Student: The target is pyridoxamine 5'-phosphate oxidase from Actinomycetes.

Its sequence: MTTWTSADLTHFGDAQEVRIAGARPDGSLRKPVIVWAVRVGDDLYARSVNGPDVGWFRGARATHRGQLGAGAMTIDVDFVDAVGDADDEIDAAYQRKYGRYPGPVASITGATAHATTLRIVPRHTTKDSA

The starting binder: SRAEMRRDYEALERLFAEFEESIASGASEEDIDDDYNNAFMAAIRAADFDPGYGDEEYQRSSTKEGLQVVAREVARVVKARLNQ

Here is the predicted structure of the unmutated complex.
């Protein structure tokens, strides 16, 4: 099941910043990094403000797995490539949520950042299922 | 609020120290990148830092030395601003 609960989507969508820790191929987690995420409808998206040539984005895209955190809550997630998906709506969401930071927002809503668009989906863990 | 500003400043100090330590210890480029990202995002939050508005030195500098220069300058400016 990869659908957000309403409570979790609200929690991560309302958080000012999220933490993303991409999984390595051996299953270990990379160091958590601060990322801007936005809710669009029933989906959660993230992009790299510093473009595609950064470690956290490359890591998340390489294995498509990791963890998402905000506040005291951390969950297992999958990262789905979403380049070209809802760019206008995602741009508008970044502008609404982060508009007080015009330079970084211009970066994360620009053409280079569009190429870093990931959709974040929740993942069942074997620990939670056991 | 004052509590939020202090929390943001303390996070910025910690994250910049981690970034500088990763450079000083010769950490992998991956780890330095992650630490730079965290310090960069903390600077935005704590001080409205805007690296995209025309600081070409920030934009041209992807080397370890360039990231170090950026980190020291941002920390200096943010610390001065928060001590007002």
């Amino acid at each position: 099941m990869t659908t957000w609960t309403s409570a979790d989507l609200t929690h991560f969508g309302d958080a000012q910043e999220v933490r993303i820790a991409g999984a390595r191929p051996d299953g270990s987690l990379r160091k958590p990094v601060i990322v801007w995420a936005v809710r669009v409808g029933d989906d959660l998206y993230a992009r790299s403000v510093n473009g595609p040539d950064v470690g956290w984005f490359r890591g998340a895209r390489a294995t498509h797995r990791g963890q998402l955190g905000a506040g005291a809550m951390t969950i297992d997630v999958d990262f789905v490539d979403a380049v070209g998906d809802a760019d206008d709506e995602i741009d508008a969401a970044y502008q609404r949520k982060y508009g007080r930071y015009p330079g970084p927002v211009a970066s994360i809503t620009g053409a280079t950042a569009h190429a870093t668009t990931l959709r974040i989906v929740p993942r069942h863990t074997t620990k939670d299922s056991a | 609020s004052r509590a939020e500003m202090r929390r943001d400043y303390e996070a910025l100090e910690r994250l910049f120290a981690e970034f500088e330590e990763s450079i000083a210890s010769g950490a992998s480029e991956e780890d330095i990148d992650d630490d730079y990202n965290n310090a960069f995002m903390a600077a935005i939050r704590a001080a409205d830092f805007d690296p995209g508005y025309g600081d070409e030195e920030y934009q041209r500098s992807s080397t370890k030395e360039g990231l170090q220069v950026v980190a020291r300058e941002v920390a200096r400016v943010v610390k001065a601003r928060l001590n007002q």

Tutor: All structures and effects on binding described here are computed predictions, not laboratory measurements.

Student: What does p.Phe40Tyr do to the binder?

Tutor: Phe40, in helix 2, rests against the target's Val49 and Asn50. With tyrosine there, computed binding is about the same. The ring keeps both contacts and adds a hydrogen bond to Asn50, apparently to little benefit. The starting binder remains the template, meaning the best design so far, on which each variant is built and against which it is judged.

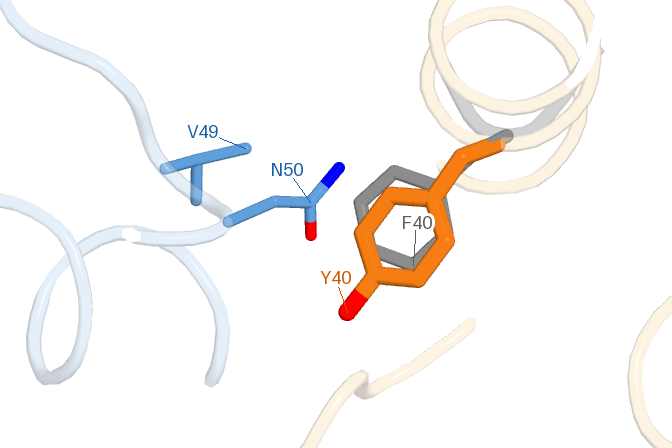
The p.Phe40Tyr site beside target Val49 and Asn50, with the old side chain gray, the new one orange and target residues blue. Only one of the repeated predictions is pictured each time, with dashes for its possible hydrogen bonds; only those that persist from model to model count as bonds in the text.

Student: What about p.Asn37Phe with p.Phe40Ile?

Tutor: Asn37, also in helix 2, hydrogen-bonds to the backbone of target Ile34, while Phe40 lies on target Val49 and Asn50. The predicted effect is strongly negative, and the template stays. No reliable bound arrangement emerges. Phenylalanine cannot make asparagine's side-chain hydrogen bond and may be too bulky, but either substitution could be responsible.

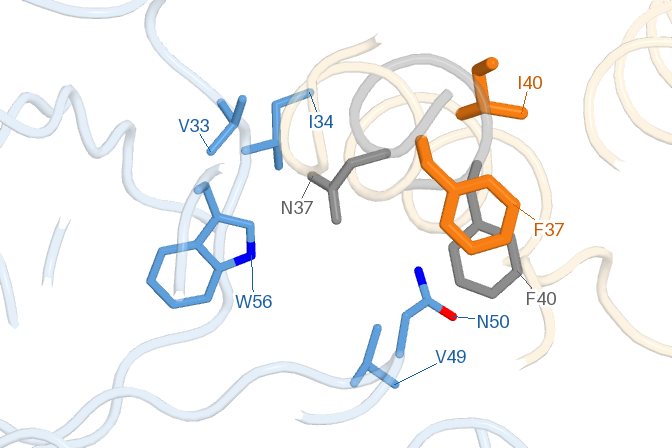
The p.Asn37Phe and p.Phe40Ile variant laid onto the template's pose, near target Val33, Ile34, Val49, Asn50 and Trp56.

Student: How do p.Asp48Pro and p.Ser61Ala fare?

Tutor: Asp48, at the end of helix 2, only grazes target Tyr101, and Ser61 in helix 3 has no lasting contact. The modelled interaction gets stronger, so this variant becomes the template. Neither new residue steadily touches the target, but the binder shifts, bringing its Asn37 against target Val33 and its Tyr58 against target Pro104. The benefit may come from that repositioning, and cannot be assigned to one substitution.

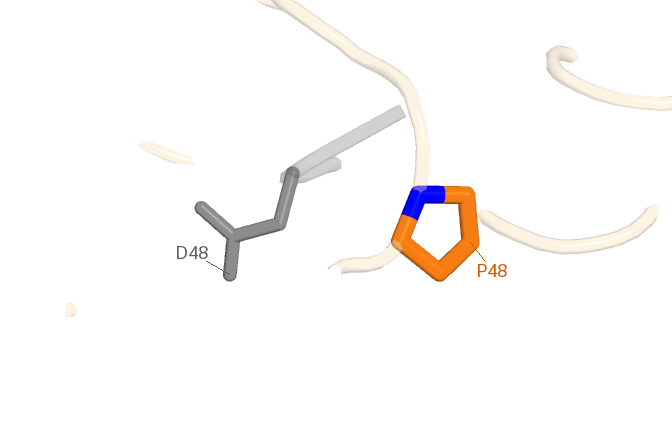
The p.Asp48Pro site, with the old binder laid onto the new pose and no target residue near enough to draw.

Student: And p.Glu18Arg with p.Glu30Asp?

Tutor: Glu18 in helix 1 forms a salt bridge with target Lys31, and Glu30 in helix 2 pairs with target Arg30 and Arg58. The predicted effect is neutral, so neither substitution is kept. Arg18 finds no stable partner, while Asp30 retains both bridges. This suggests that the Glu18 bridge is dispensable and that a shorter acid suffices at position 30.

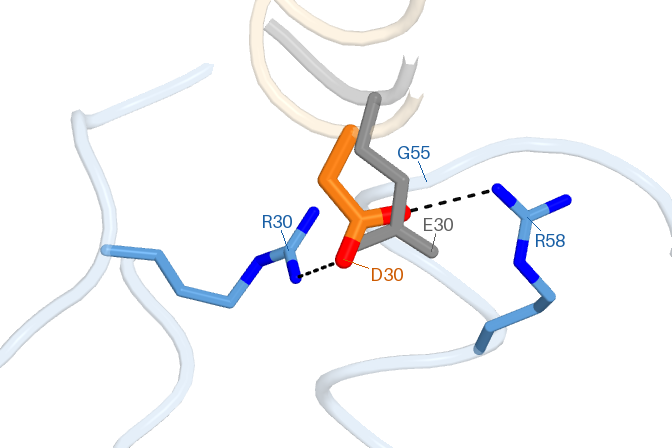
The p.Glu30Asp site with target Arg30, Gly55 and Arg58.

Student: What happens with p.Ser62Arg?

Tutor: Ser62 sits in helix 3 without a consistent target contact. Computed binding goes up, and Arg62 joins the template. It hydrogen-bonds to the backbone of target Val49, and to target Asn50 and Ser107. Arginine is long and carries several hydrogen-bond donors, so it probably spans a gap that serine cannot. As the only substitution here, it earns the credit.

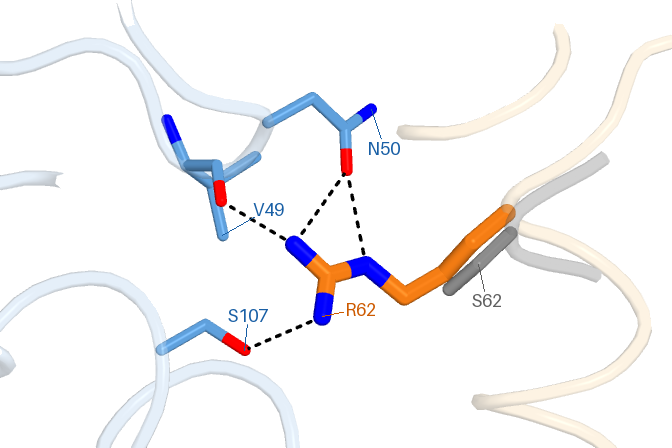
The p.Ser62Arg site with target Val49, Asn50 and Ser107.

Student: What comes of p.Gly52Asp with p.Ala75Leu?

Tutor: Neither Gly52, in a loop, nor Ala75, in helix 4, keeps contact with the target. The modelled interaction holds level, and the template is unchanged. Binder Phe40 picks up a contact with target Val49, but the new side chains find no steady partners, which may be why they matter so little.

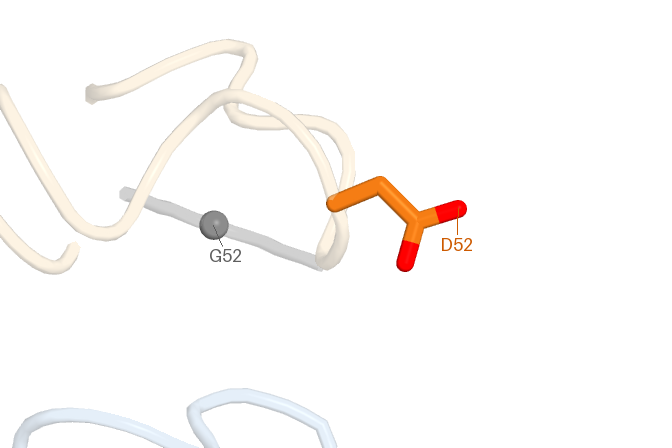
The p.Gly52Asp site, with the old binder laid onto the new pose and no target residue within drawing range.

Student: How about p.Asn37Asp with p.Pro48Phe?

Tutor: In the template, Asn37 just brushes target Val33 and Asn50, and Pro48 has no regular partner. The predicted effect is positive, and both substitutions are carried forward. Asp37 nestles against target Val33 and Trp56 and hydrogen-bonds to the backbone of Gly55 and Trp56. Phe48 lies against target Arg100 and Tyr101. Elsewhere, binder Glu4 and Asp33 gain salt bridges to target Arg100 and Arg58 respectively, while hydrogen bonds from Asp33 to target Gly55 and from Arg62 to target Ser107 disappear.

Target Gly55 and Trp56 lie at the start of a helix, where exposed backbone NH groups generally welcome a carboxylate. That plausibly favors Asp37, and the Phe48 ring offers a broad packing surface, but their contributions are not separated.

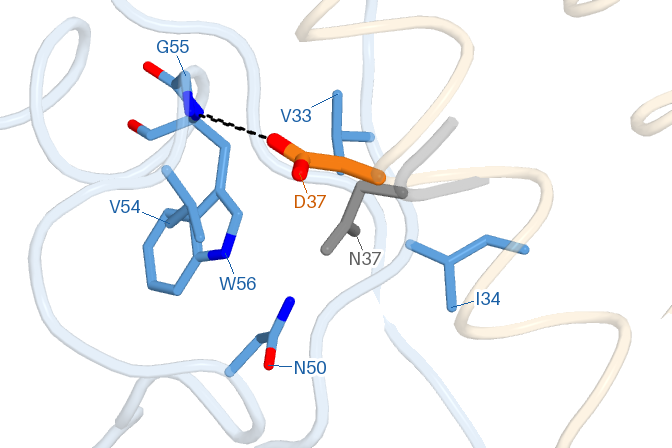
The p.Asn37Asp site with target Val33, Ile34, Asn50, Val54, Gly55 and Trp56.

Student: What do p.Phe40Leu and p.Arg45Lys do together?

Tutor: Phe40 touches target Val49 and Asn50, and Arg45, further along helix 2, leans on target Glu17 in a salt bridge. Computed binding hardly moves, so the template stands. Leu40 keeps only the Asn50 contact, and Lys45 engages Glu17 as arginine does. Preserving a hydrophobic side chain and a positive charge seems to be enough.

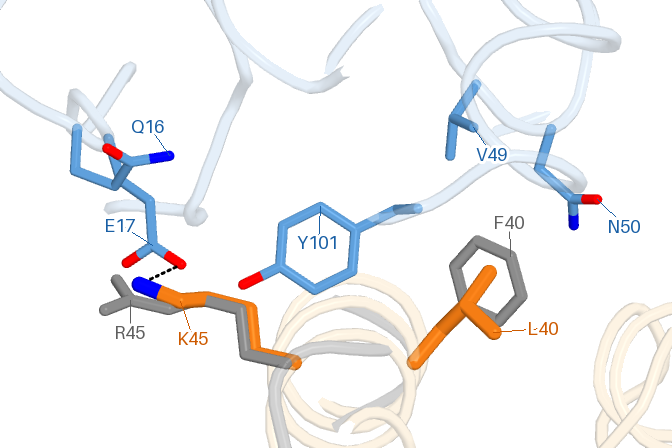
The p.Phe40Leu and p.Arg45Lys sites with target Gln16, Glu17, Val49, Asn50 and Tyr101.

Student: And p.Asp35Lys with p.Asp37Gly?

Tutor: Asp35 in helix 2 pairs with target Lys31, while Asp37 contacts target Val33 and bonds to the backbone of Gly55 and Trp56. The modelled interaction gets much weaker, and the variant is set aside. The binder cannot be placed with confidence. Lys35 may repel target Lys31, while glycine removes the carboxylate at 37 and may loosen the helix. Either or both could explain the drop.

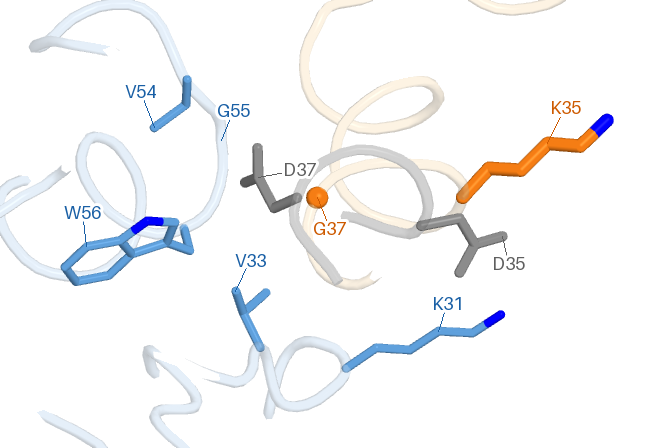
The p.Asp35Lys and p.Asp37Gly sites with target Lys31, Val33, Val54, Gly55 and Trp56.

Student: What is predicted for p.Ile44Glu with p.Arg62Ala?

Tutor: Ile44 in helix 2 sits among target Trp36, Tyr101 and Pro104, and Arg62 hydrogen-bonds to target Val49 and Asn50. Computed binding goes down, so the template is retained. Glu44 touches only Pro104, and Ala62 scarcely reaches Asn50. A charge probably suits that hydrophobic patch poorly, and alanine cannot replace arginine's side-chain bonds, though the share of each is unknown.

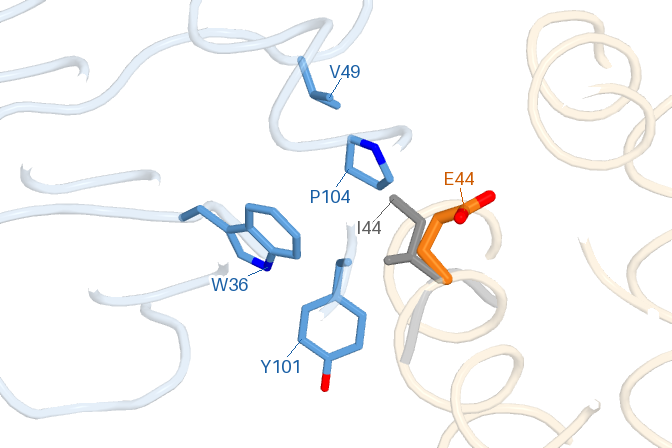
The p.Ile44Glu site with target Trp36, Val49, Tyr101 and Pro104.

Student: What does p.Asn38Trp do?

Tutor: Asn38, in the middle of helix 2, hydrogen-bonds to the backbone of target Pro32 and Ile34 and touches Val33. The predicted effect is sharply negative, and Asn38 stays. Tryptophan spreads over target Lys31 through Ile34 and keeps the Pro32 bond, but loses the one to Ile34. Binder Glu4 also loses its bridge to target Arg100, and Met41 and Arg45 no longer pack against target Val49 and Glu17 respectively. A small amide seems to fit this backbone closely, whereas a large ring may push other contacts apart.

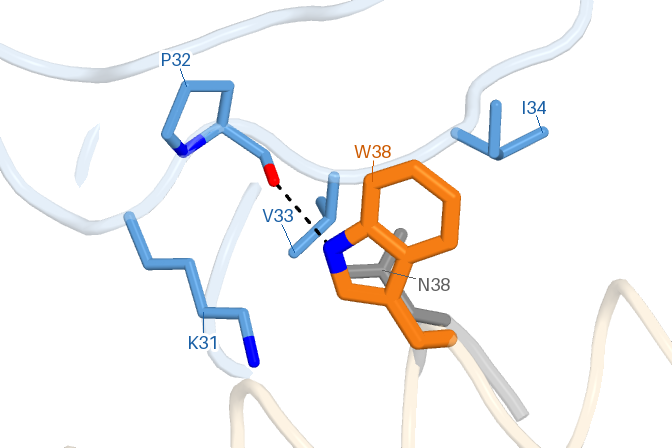
The p.Asn38Trp site with target Lys31, Pro32, Val33 and Ile34.

Student: How does p.Tyr58Ser fare?

Tutor: Tyr58 in helix 3 covers target Gly103 and Pro104 and hydrogen-bonds to Ser107. Computed binding goes down steeply, so the template keeps tyrosine. Ser58 has no persistent contact. Binder Tyr36, Phe40 and Ile44 lose contacts with target Asn50, Val49 and Trp36 respectively, and new contacts with target Arg24, Arg30 and Lys31 do not compensate. The ring likely helps seat this side of the binder.

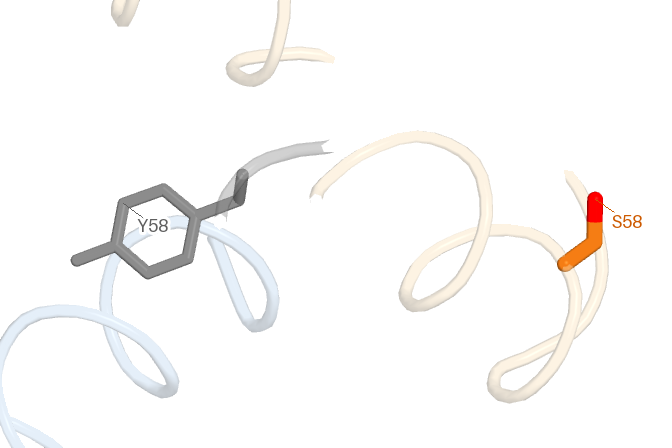
The p.Tyr58Ser site, with the old binder laid onto the new pose and no target residue close enough to show.

Student: What about p.Phe48Tyr?

Tutor: Phe48 rests on target Arg100 and Tyr101. The modelled interaction is essentially unchanged, and Phe48 remains. Tyr48 meets the same two residues, so its hydroxyl appears to add nothing useful.

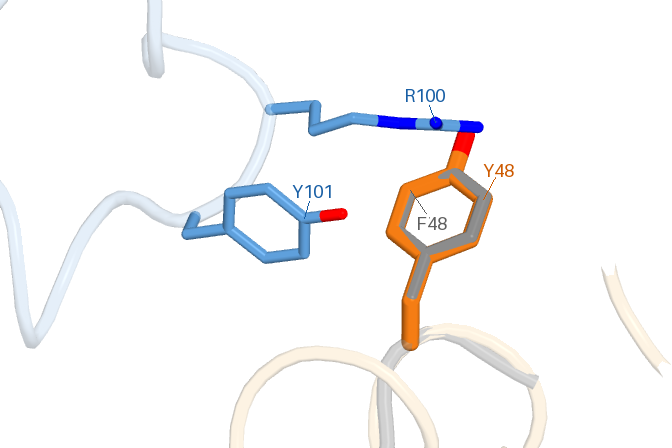
The p.Phe48Tyr site with target Arg100 and Tyr101.

Student: And p.Glu18Met combined with p.Asn38Trp?

Tutor: Glu18 now only skims target Lys31, while Asn38 bonds to the backbone of target Pro32 and Ile34. The modelled interaction gets far weaker, and neither substitution is kept. There is no trustworthy placement from which to read contacts. Trp38 is the likelier cause, since it is strongly unfavorable alone.

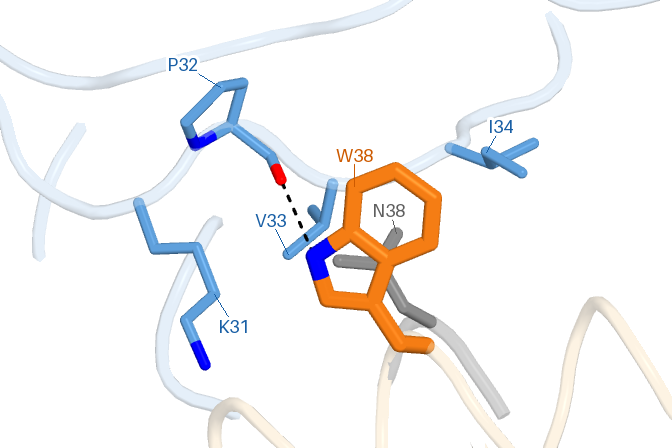
The p.Asn38Trp site in this paired variant, with target Lys31, Pro32, Val33 and Ile34.

Student: What follows from p.Asp33Phe with p.Asp37Gly?

Tutor: Asp33 in helix 2 forms a salt bridge with target Arg58, and Asp37 engages target Val33, Gly55 and Trp56. The predicted effect is heavily negative, leaving the template as it is. No dependable complex emerges. Removing both acids probably undoes the polar attachment to this target helix. Both variants containing Gly37 fare badly, but neither isolates it.

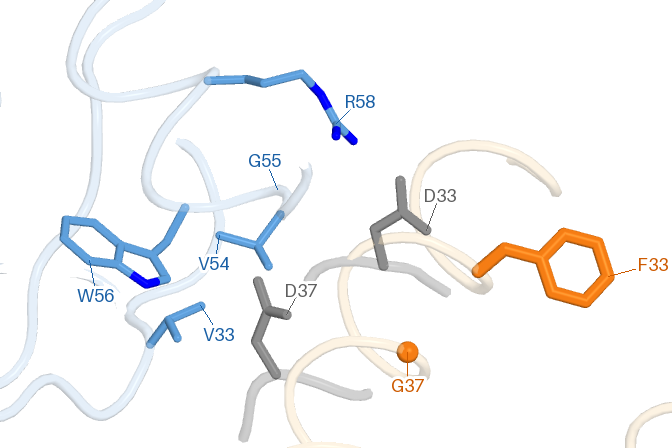
The p.Asp33Phe and p.Asp37Gly variant laid onto the template's pose, near target Val33, Val54, Gly55, Trp56 and Arg58.

Student: How do p.Phe48Asp and p.Tyr58Phe compare with the template?

Tutor: Phe48 contacts target Arg100 and Tyr101, and Tyr58 contacts target Gly103, Pro104 and Ser107. Computed binding stays about level, so the variant is not adopted. Asp48 forms a salt bridge with Arg100 and still touches Tyr101. Phe58 gives up the hydrogen bond but lies against target Val49, Gly103, Pro104 and Ser107. Unless opposing effects cancel, the ring seems to matter more than the hydroxyl at 58, and charge pairing can replace ring packing at 48.

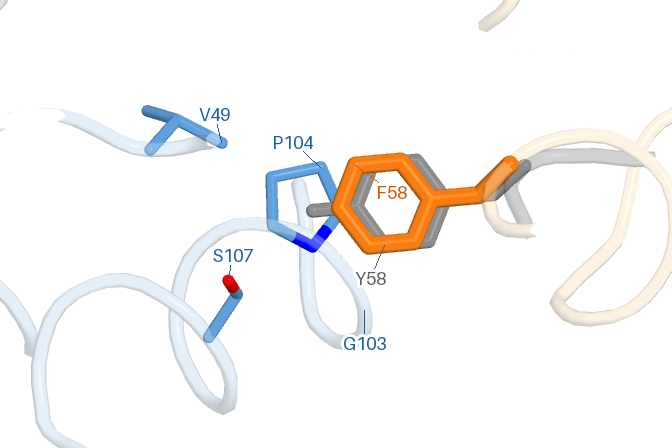
The p.Tyr58Phe site with target Val49, Gly103, Pro104 and Ser107.

Student: Which design ranks best overall?

Tutor: The one that differs from the start by p.Asn37Asp, p.Asp48Phe, p.Ser61Ala and p.Ser62Arg. Its modelled interaction is far stronger than the starting binder's, and its interface is predicted with confidence.

Its sequence: SRAEMRRDYEALERLFAEFEESIASGASEEDIDDDYDNAFMAAIRAAFFDPGYGDEEYQRARTKEGLQVVAREVARVVKARLNQ

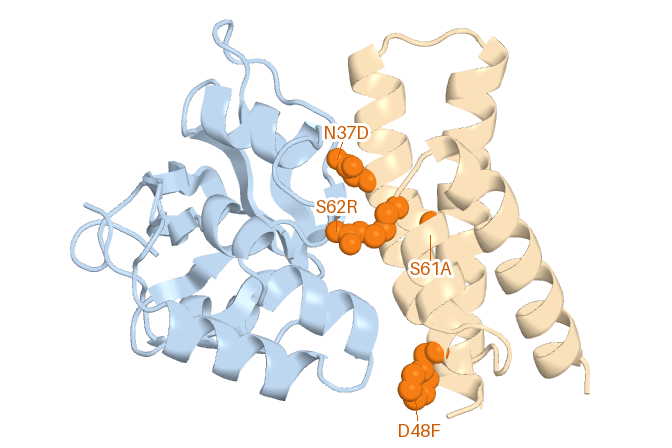
The whole final complex, with the target pale blue, the binder pale orange and side chains that differ from the start as orange spheres.

Student: What does this target want from a binder?

Tutor: The predictions favor an interface carried by binder helix 2 and supported by helix 3. Acids at binder positions 30, 33, 34 and 35 face the target's Arg24, Arg30, Lys31 and Arg58. Next come small polar side chains that bond to target backbone: Asp37 to Gly55 and Trp56, and Asn38 to Pro32 and Ile34. Hydrophobic residues at 40, 41 and 44 cover the surface around target Ile34, Trp36, Val49, Tyr101 and Pro104. From helix 3, the predictions favor an aromatic ring at 58 over target Gly103 and Pro104, and arginine at 62 reaching target Val49 and Asn50.

There appears to be latitude for Phe, Tyr or Leu at binder position 40, Arg or Lys at 45, and Phe, Tyr or Asp at 48. The clearest things to avoid are tryptophan's bulk at 38 and loss of the ring at 58. On the less direct evidence of paired substitutions, the predictions also disfavor glycine or phenylalanine at 37, replacing the acids at 33 or 35, and putting an acid at 44 while shortening Arg62.